The target is a bacterial Fido domain-containing protein: MLDIHQRQIQRFGGTNGVRDEGLLDSALAQPQATFGGELLHPTIGEQAAAYLYHLAMNHPFIDGNKRTAFAVMLTFLNLNSYTVNLSQEQAYNLVIRVVQREISKEELSVFLELHLQRK

The starting design is a 93-residue helical minibinder: DDFFFEFARYHQEASEKVKKEFFPDMGDLGEAINLIIRLLYIVMALAEDDEADEDDVREVVGETLSKYSSDESKINKAVNAFVELFNFARENR

Co-folded model of the target and the binder:
């Protein structure tokens, strides 16, 4: 029996193959990346911003990429005992600004820090 | 496009099941996060595949989680939450 990865490649053809998996792997590595043994994103807000920014910009999915990028960022926060104090409209507008390159990763980090709440 | 937080709730429920059942100690949090997020993305990719169904989700998530525990009750609890995420994502494409 082919493994699940091989079946996914066969089912998706060239659209979701190794290249898409490589882009996903790269995006997921950014928040925990280190240099010289130190985190590049030392705070929870910086790591959350890295998740949202890289997943929203890399487009590993055809549909629902924005919702998925936000949900993954929020999942990361919740697993670290945080959430965000944002309305649904604010969350949508934030992700749109990221995708449209109207906010930098650094500015996104500052914004998230201001809205973090301990869970 | 208005349902960011409702959509996120399904992700969180699946994620919390994996953390609760497989990674109860905070010392494994980095590994847990990487596993959970990868599972979330695989399940979302299956939800976009018209030929995928619940059995594909059960197989992928179950096989992955079996590497961390042989306890079928724990595996099934987590698998069921990912199936609910899959169904919600499929219905709201």
């Amino acid at each position: 029996m082919l493994d699940i990865h091989q079946r996914q490649i066969q089912r998706f053809g060239g659209t979701n193959g190794v290249r898409d998996e490589g882009l996903l792997d790269s995006a997921l590595a950014q928040p925990q990346a280190t240099f010289g043994g130190e985190l590049l994103h030392p705070t929870i807000g910086e790591q959350a911003a890295a998740y949202l920014y890289h997943l929203a910009m890399n487009h590993p999915f055809i549909d629902g990429n924005k919702r998925t990028a936000f949900a993954v960022m929020l999942t990361f926060l919740n697993l670290n005992s945080y959430t965000v104090n944002l309305s649904q409209e604010q969350a949508y507008n934030l992700v749109i600004r990221v995708v449209q390159r109207e906010i930098s990763k650094e500015e996104l980090s500052v914004f998230l820090e201001l809205h973090l709440q301990r869970k | 496009d208005d349902f960011f937080f409702e959509f996120a709730r399904y992700h969180q429920e699946a994620s919390e099941k994996v953390k609760k059942e497989f990674f109860p100690d905070m010392g494994d949090l980095g590994e847990a996060i990487n596993l959970i997020i990868r599972l979330l993305y695989i399940v979302m990719a299956l939800a976009e595949d018209d030929e995928a169904d619940e059995d594909d989700v059960r197989e992928v998530v179950g096989e992955t989680l079996s590497k961390y525990s042989s306890d079928e009750s724990k595996i099934n609890k987590a698998v069921n939450a990912f199936v609910e995420l899959f169904n919600f994502a499929r219905e709201n494409r």

The binder's first helix lies along the target's F70, A71, L74 and L79. Its second covers target L24, L28, Y51 and T68, while its third forms salt bridges with target R7 and R11. All structures and binding effects described here are computed, not measured.

We begin with H11→N and D56→E in the binder. H11 rests on target A71, and D56 pairs with target R7 and R11. Computed binding goes down. N11 still meets A71, but E56 bridges only to R11, so the lost charge pair may contribute.

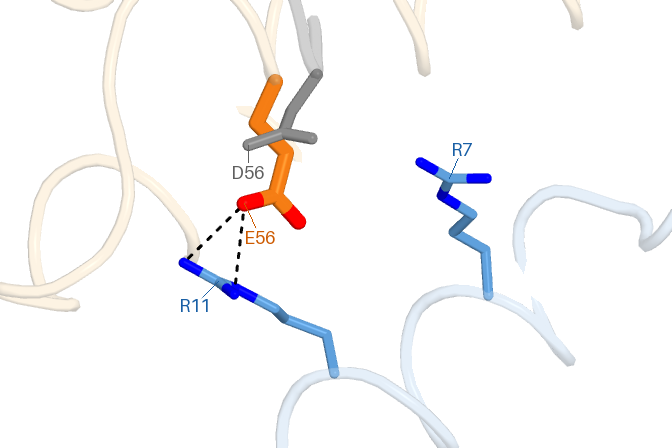
D56→E beside target R7 and R11, with the old side chain gray, the new one orange and target residues blue. Throughout, dashed lines are the polar contacts of just the one model drawn; the text goes by what most predictions agree on, which may be fewer bonds.

S15→F and L29→V change residues that graze target L79, with S15 also near T75. The mutant is a poorer predicted binder. F15 reaches both, but binder I33 and I36 lose contacts, as though the ring wedges the surfaces apart.

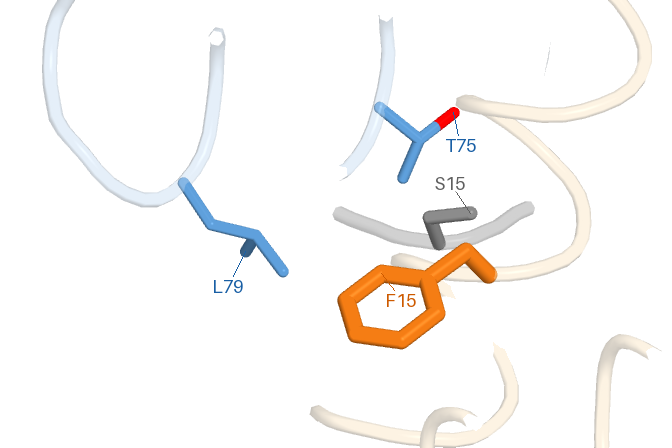
S15→F with target T75 and L79.

Next come A8→Y, Y41→F and E59→S. A8 touches target A71, Y41 nestles among target L24, L55, P60, F61 and T68, and E59 pairs with target R7. The result is expected to be a weaker binder. Y8 adds target L74, but F41 meets only L24 and L28 and the salt bridge disappears, either of which could matter.

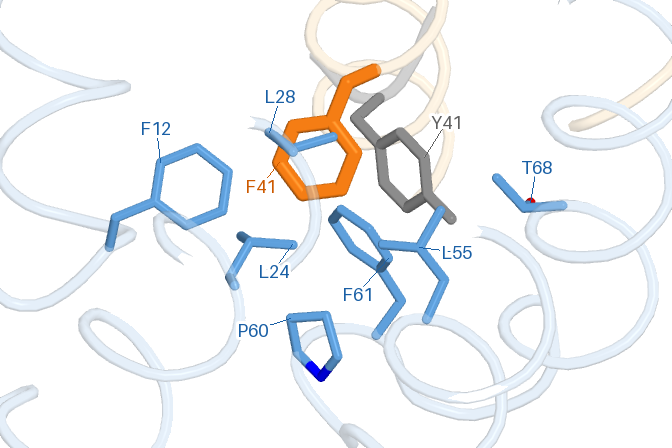
Y41→F near target L24, L28, L55 and T68.

D2→M, A45→L and D49→E replace a backbone hydrogen-bond partner of target Q88, a residue skimming target F12 and F61, and a partner of target R11. Computed binding hardly moves. New nonpolar contacts, including L45 against target I9 and F61, may offset the lost R11 bridge.

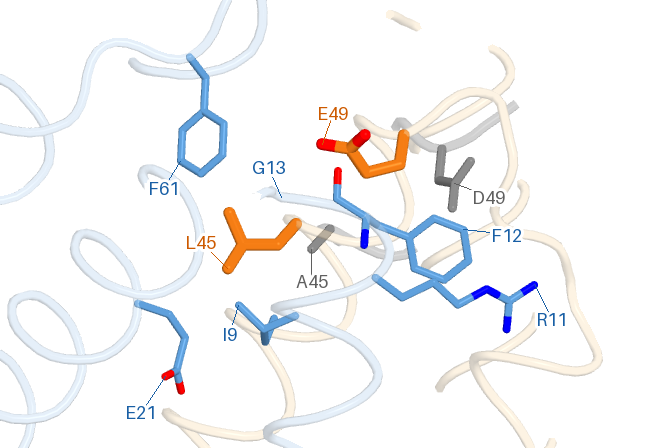
A45→L and D49→E near target I9, R11, F12 and F61.

E16→W alters the partner of target K119, while Y41→N alters the ring beside target L24 and L55. The pair is predicted to diminish binding. W16 trades its salt bridge for contact with target L79, and N41 keeps only F61, probably leaving a hydrophobic pocket underfilled.

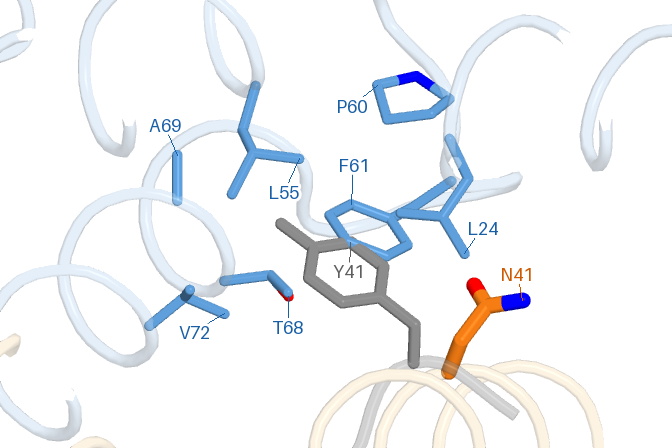
Y41→N with target L24, L55, F61 and T68.

F5→N and Q12→N both lie in the first helix. F5 covers a patch including target F70, L74 and L86, and Q12 hydrogen-bonds to target N78. Computed binding goes down sharply. Neither asparagine makes firm contact, and short polar side chains likely suit this greasy face badly.

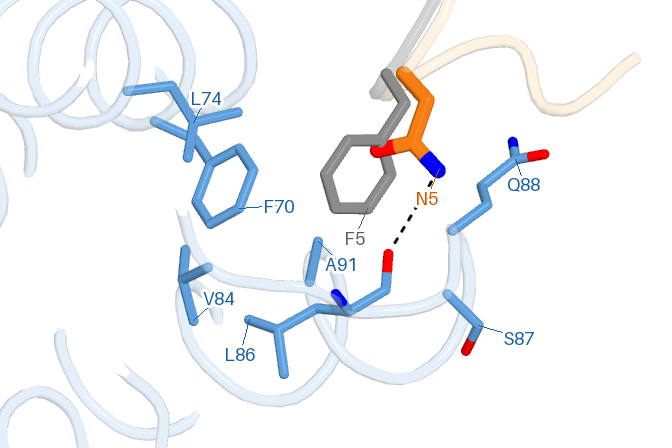
F5→N with target F70, L74, L86 and Q88.

Another mutant combines A8→D, I36→V and Y41→W, at residues touching target A71, L79 and the L24 pocket, respectively. It comes out behind in the prediction. W41 retains much of the pocket, but V36 loses L79, and D8 puts a charge against nonpolar target L74, a plausible cost.

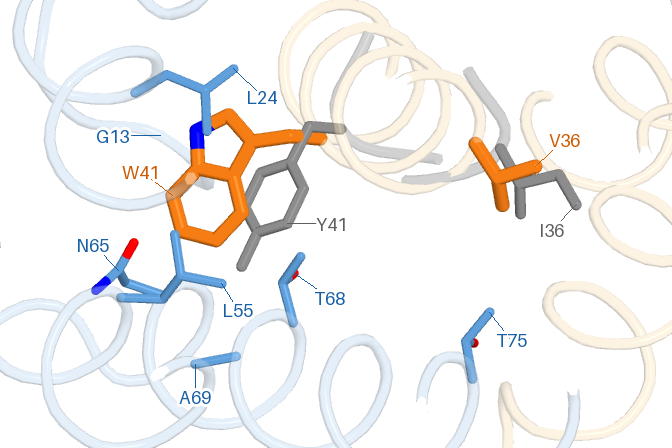
Y41→W and I36→V near target L24, L55, T68 and T75.

Q12→Y and E59→I remove the hydrogen-bond partner of target N78 and a salt-bridge partner of target R7. The prediction stays about level. Y12 leans on target N78 and L79, suggesting that neither polar link is indispensable.

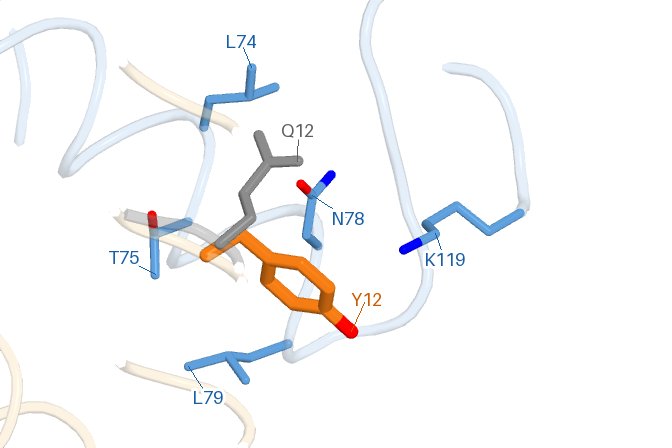
Q12→Y with target L74, N78 and L79.

In D2→N, F5→Y and N34→P, the first two residues meet target Q88, F5 also covers the F70 patch, and N34 has no lasting contact. Predicted binding is essentially unchanged. Y5 keeps much of the patch and hydrogen-bonds to the backbone of target L86, which may accommodate its hydroxyl.

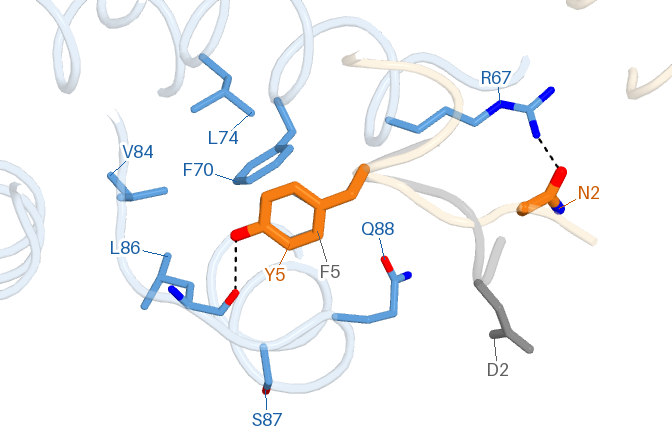
F5→Y and D2→N near target F70, L86 and Q88.

F3→Y and I42→L involve residues that only brush target Q88 and Q8, respectively. Computed binding holds steady. Both replacements remain just as peripheral, which probably explains the indifference.

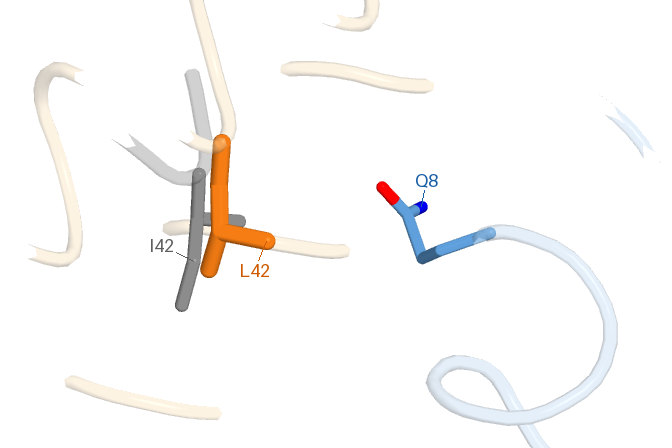
I42→L beside target Q8.

F3→Y now appears with S15→A, whose serine sits loosely by target T75 and L79. This mutant is a better predicted binder and becomes the working design. A15 settles against L79, Y3 hydrogen-bonds to target R67, and the backbones of binder F4 and F5 bond to target Q88. Alanine favors helices and may fit the tight space, though neither substitution is tested alone.

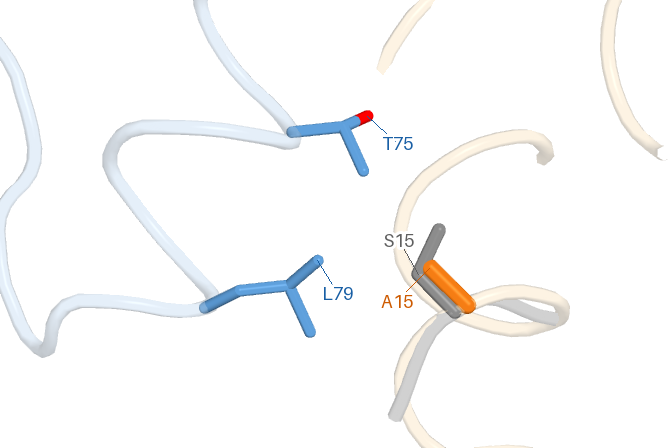
S15→A with target T75 and L79.

On that background come A15→I, E48→L and D56→T. A15 touches target L79, E48 touches target D63, and D56 currently has no stable partner. The mutant falls far behind in the prediction. I15 adds target T75 and L48 adds target I62, while binder I37 loses L28. Crowding at position 15 is possible, but the contacts leave so large a drop unexplained.

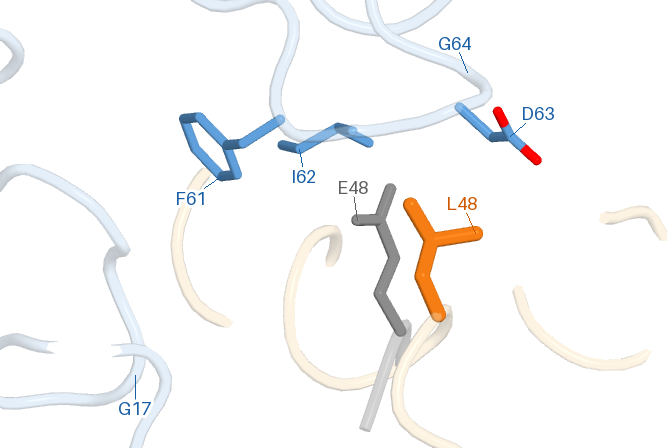
E48→L near target I62 and D63.

I37→L changes a residue lying against target L28, Y51 and V72, and A45→Q one without a settled contact. Computed binding goes up, and the working design takes both. L37 gives up L28 for target T75 and F76, while Q45 merely grazes target H59. Binder L40 and M44 gain contacts and Y41 hydrogen-bonds to target N65, suggesting a better seated second helix.

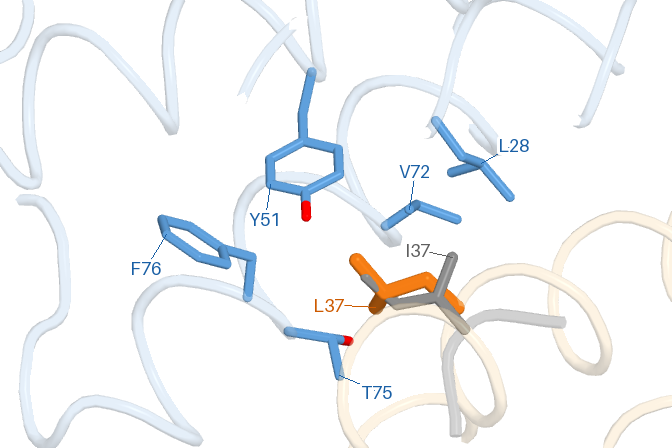
I37→L with target L28, Y51, V72, T75 and F76.

F5→L, F7→T and Q12→I return to the first helix, where the old residues touch the target's F70 patch, R67 and N78, respectively. Together they are predicted to boost binding, and all are kept. L5 holds target F70, S87 and Q88, T7 makes little contact, and I12 spans target L74, T75 and N78. That broader nonpolar fit may help, though the credit cannot be divided.

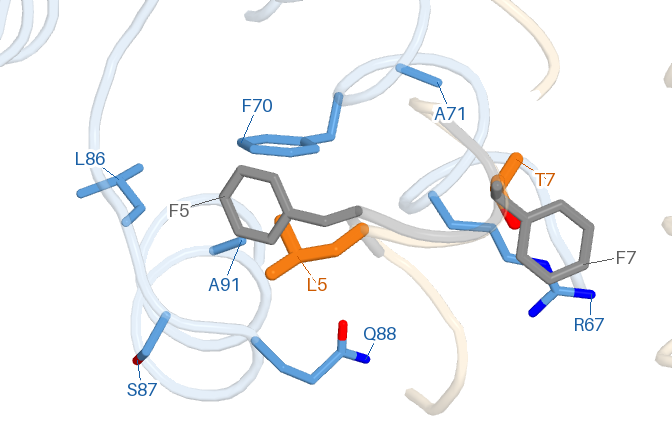
F5→L and F7→T near target R67, F70 and Q88.

L5→A and I36→V trim side chains touching target F70 and L79, and E51→V changes a loop residue lacking a partner. The prediction barely shifts, so the working design stays. Both hydrophobic contacts vanish, but A5 keeps the backbone hydrogen bond to target Q88. Bulk at position 5 seems optional here.

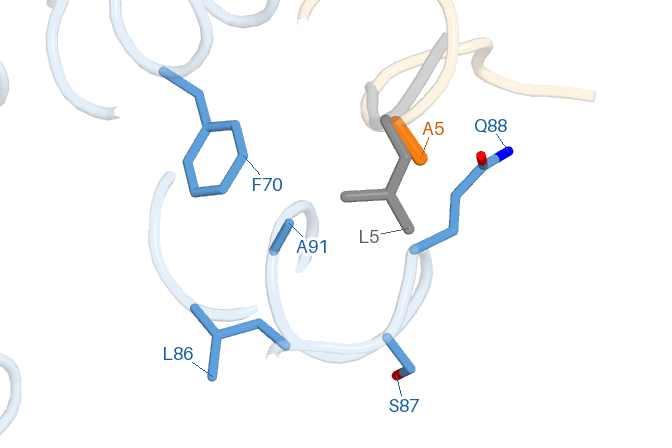
L5→A with target F70, S87 and Q88.

Then come F4→V, I12→V and E59→Q. F4 sits among target K66, R67, F70, A91, Y92 and V95, I12 spans target L74 to N78, and E59 is unengaged. Expect a weaker binder, says the prediction. V12 keeps its neighbors, but V4 loses K66, V95 and the backbone bond to Q88, suggesting this pocket needs a larger side chain.

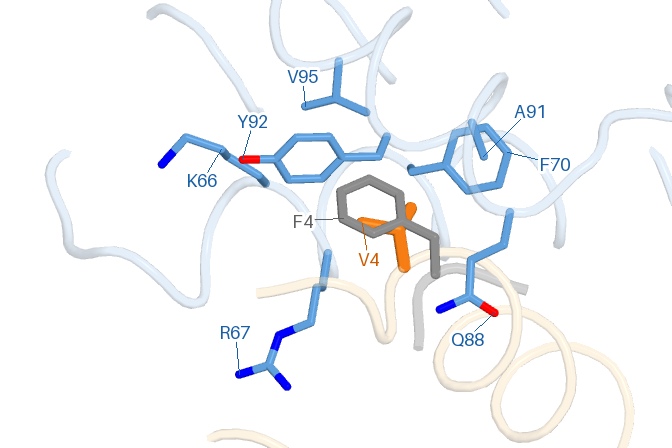
F4→V with target K66, F70, Y92 and V95.

D1→Q changes a terminal residue just reaching target Q88, and L40→I a residue resting on target T75. Computed binding goes down. Q1 finds target Y92, but I40 slips off T75, and binder N34 loses the hydrogen bonds it now makes to target L28 and Y51. Branching near the backbone may shift the second helix.

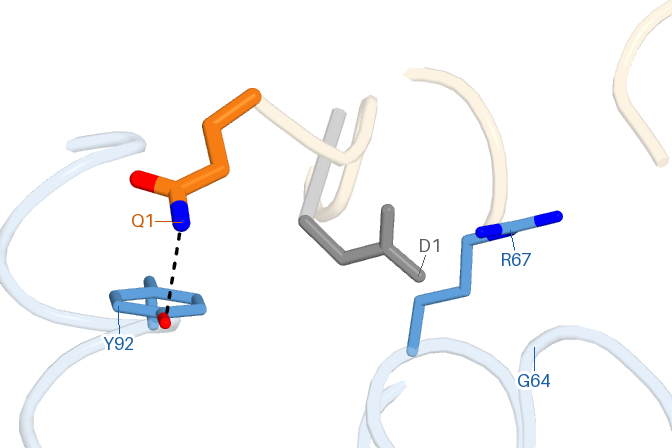
D1→Q near target R67 and Y92.

With I12→S, E51→W and D56→Y, the old residues are the one spanning target L74 to N78, a free loop residue and a partner of target R11. This is a poorer predicted binder. S12 hydrogen-bonds to N78 and W51 meets R11, but the salt bridge goes and binder H11 and A15 lose contact. Serine may offer too little nonpolar surface.

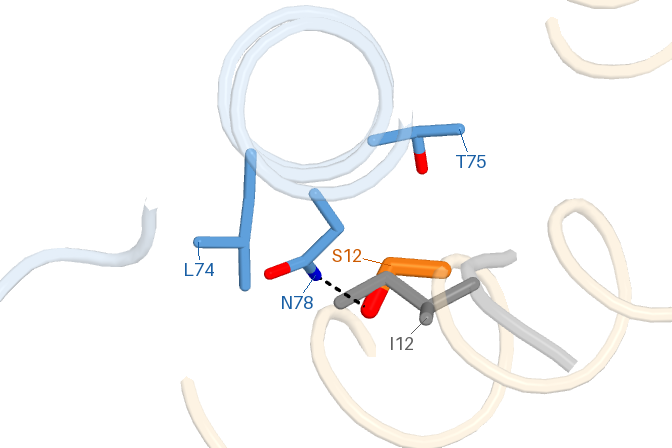
I12→S with target L74, T75 and N78.

L5→F restores the original ring beside target F70, while N34→R replaces the residue hydrogen-bonded to target Y51 and the L28 backbone. The combination is predicted to diminish binding. F5 regains a broad patch, but R34 makes neither bond and binder F4 loses its backbone link to target Q88. Those losses may outweigh the extra packing.

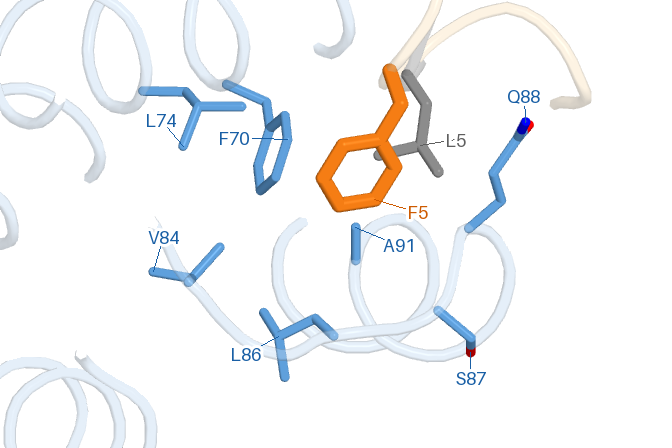
L5→F with target F70, L74, L86 and Q88.

The best design overall carries F3→Y, F5→L, F7→T, Q12→I, S15→A, I37→L and A45→Q. It has a confidently modelled interface and is expected to be a much stronger binder than the start: DDYFLETARYHIEAAEKVKKEFFPDMGDLGEAINLILRLLYIVMQLAEDDEADEDDVREVVGETLSKYSSDESKINKAVNAFVELFNFARENR

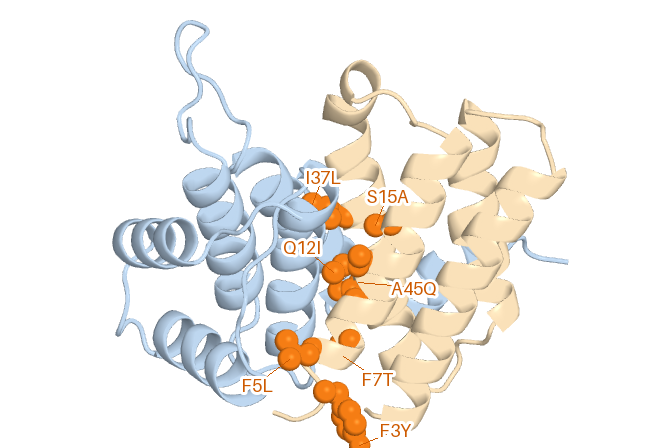
The final complex, with the target pale blue, the binder pale orange and changed side chains as orange spheres.

For this target, the predictions favor two closely seated, largely hydrophobic helices, although mixed substitutions make each preference an inference. The binder's first helix does best with a large ring at position 4, between target F70 and Y92, and backbone hydrogen bonds from positions 4 and 5 to target Q88. Position 5 accepts nonpolar side chains of varied size. Isoleucine suits position 12, against target L74 and T75, while small alanines suit positions 8 and 15, facing target A71 and L79.

On the second helix, the predictions favor leucines at 37 and 40 around target T75, tyrosine at 41 by target L24, L55 and N65, and asparagine at 34 when it can bond to target L28 and Y51. Salt bridges from binder E16, R38 and D56 to target K119, D25 and R11 line the edges. Avoid bulk at 15, short polar residues at 5 and 12, shrinking F4 and replacing Y41, since every mutant with such a change loses predicted binding.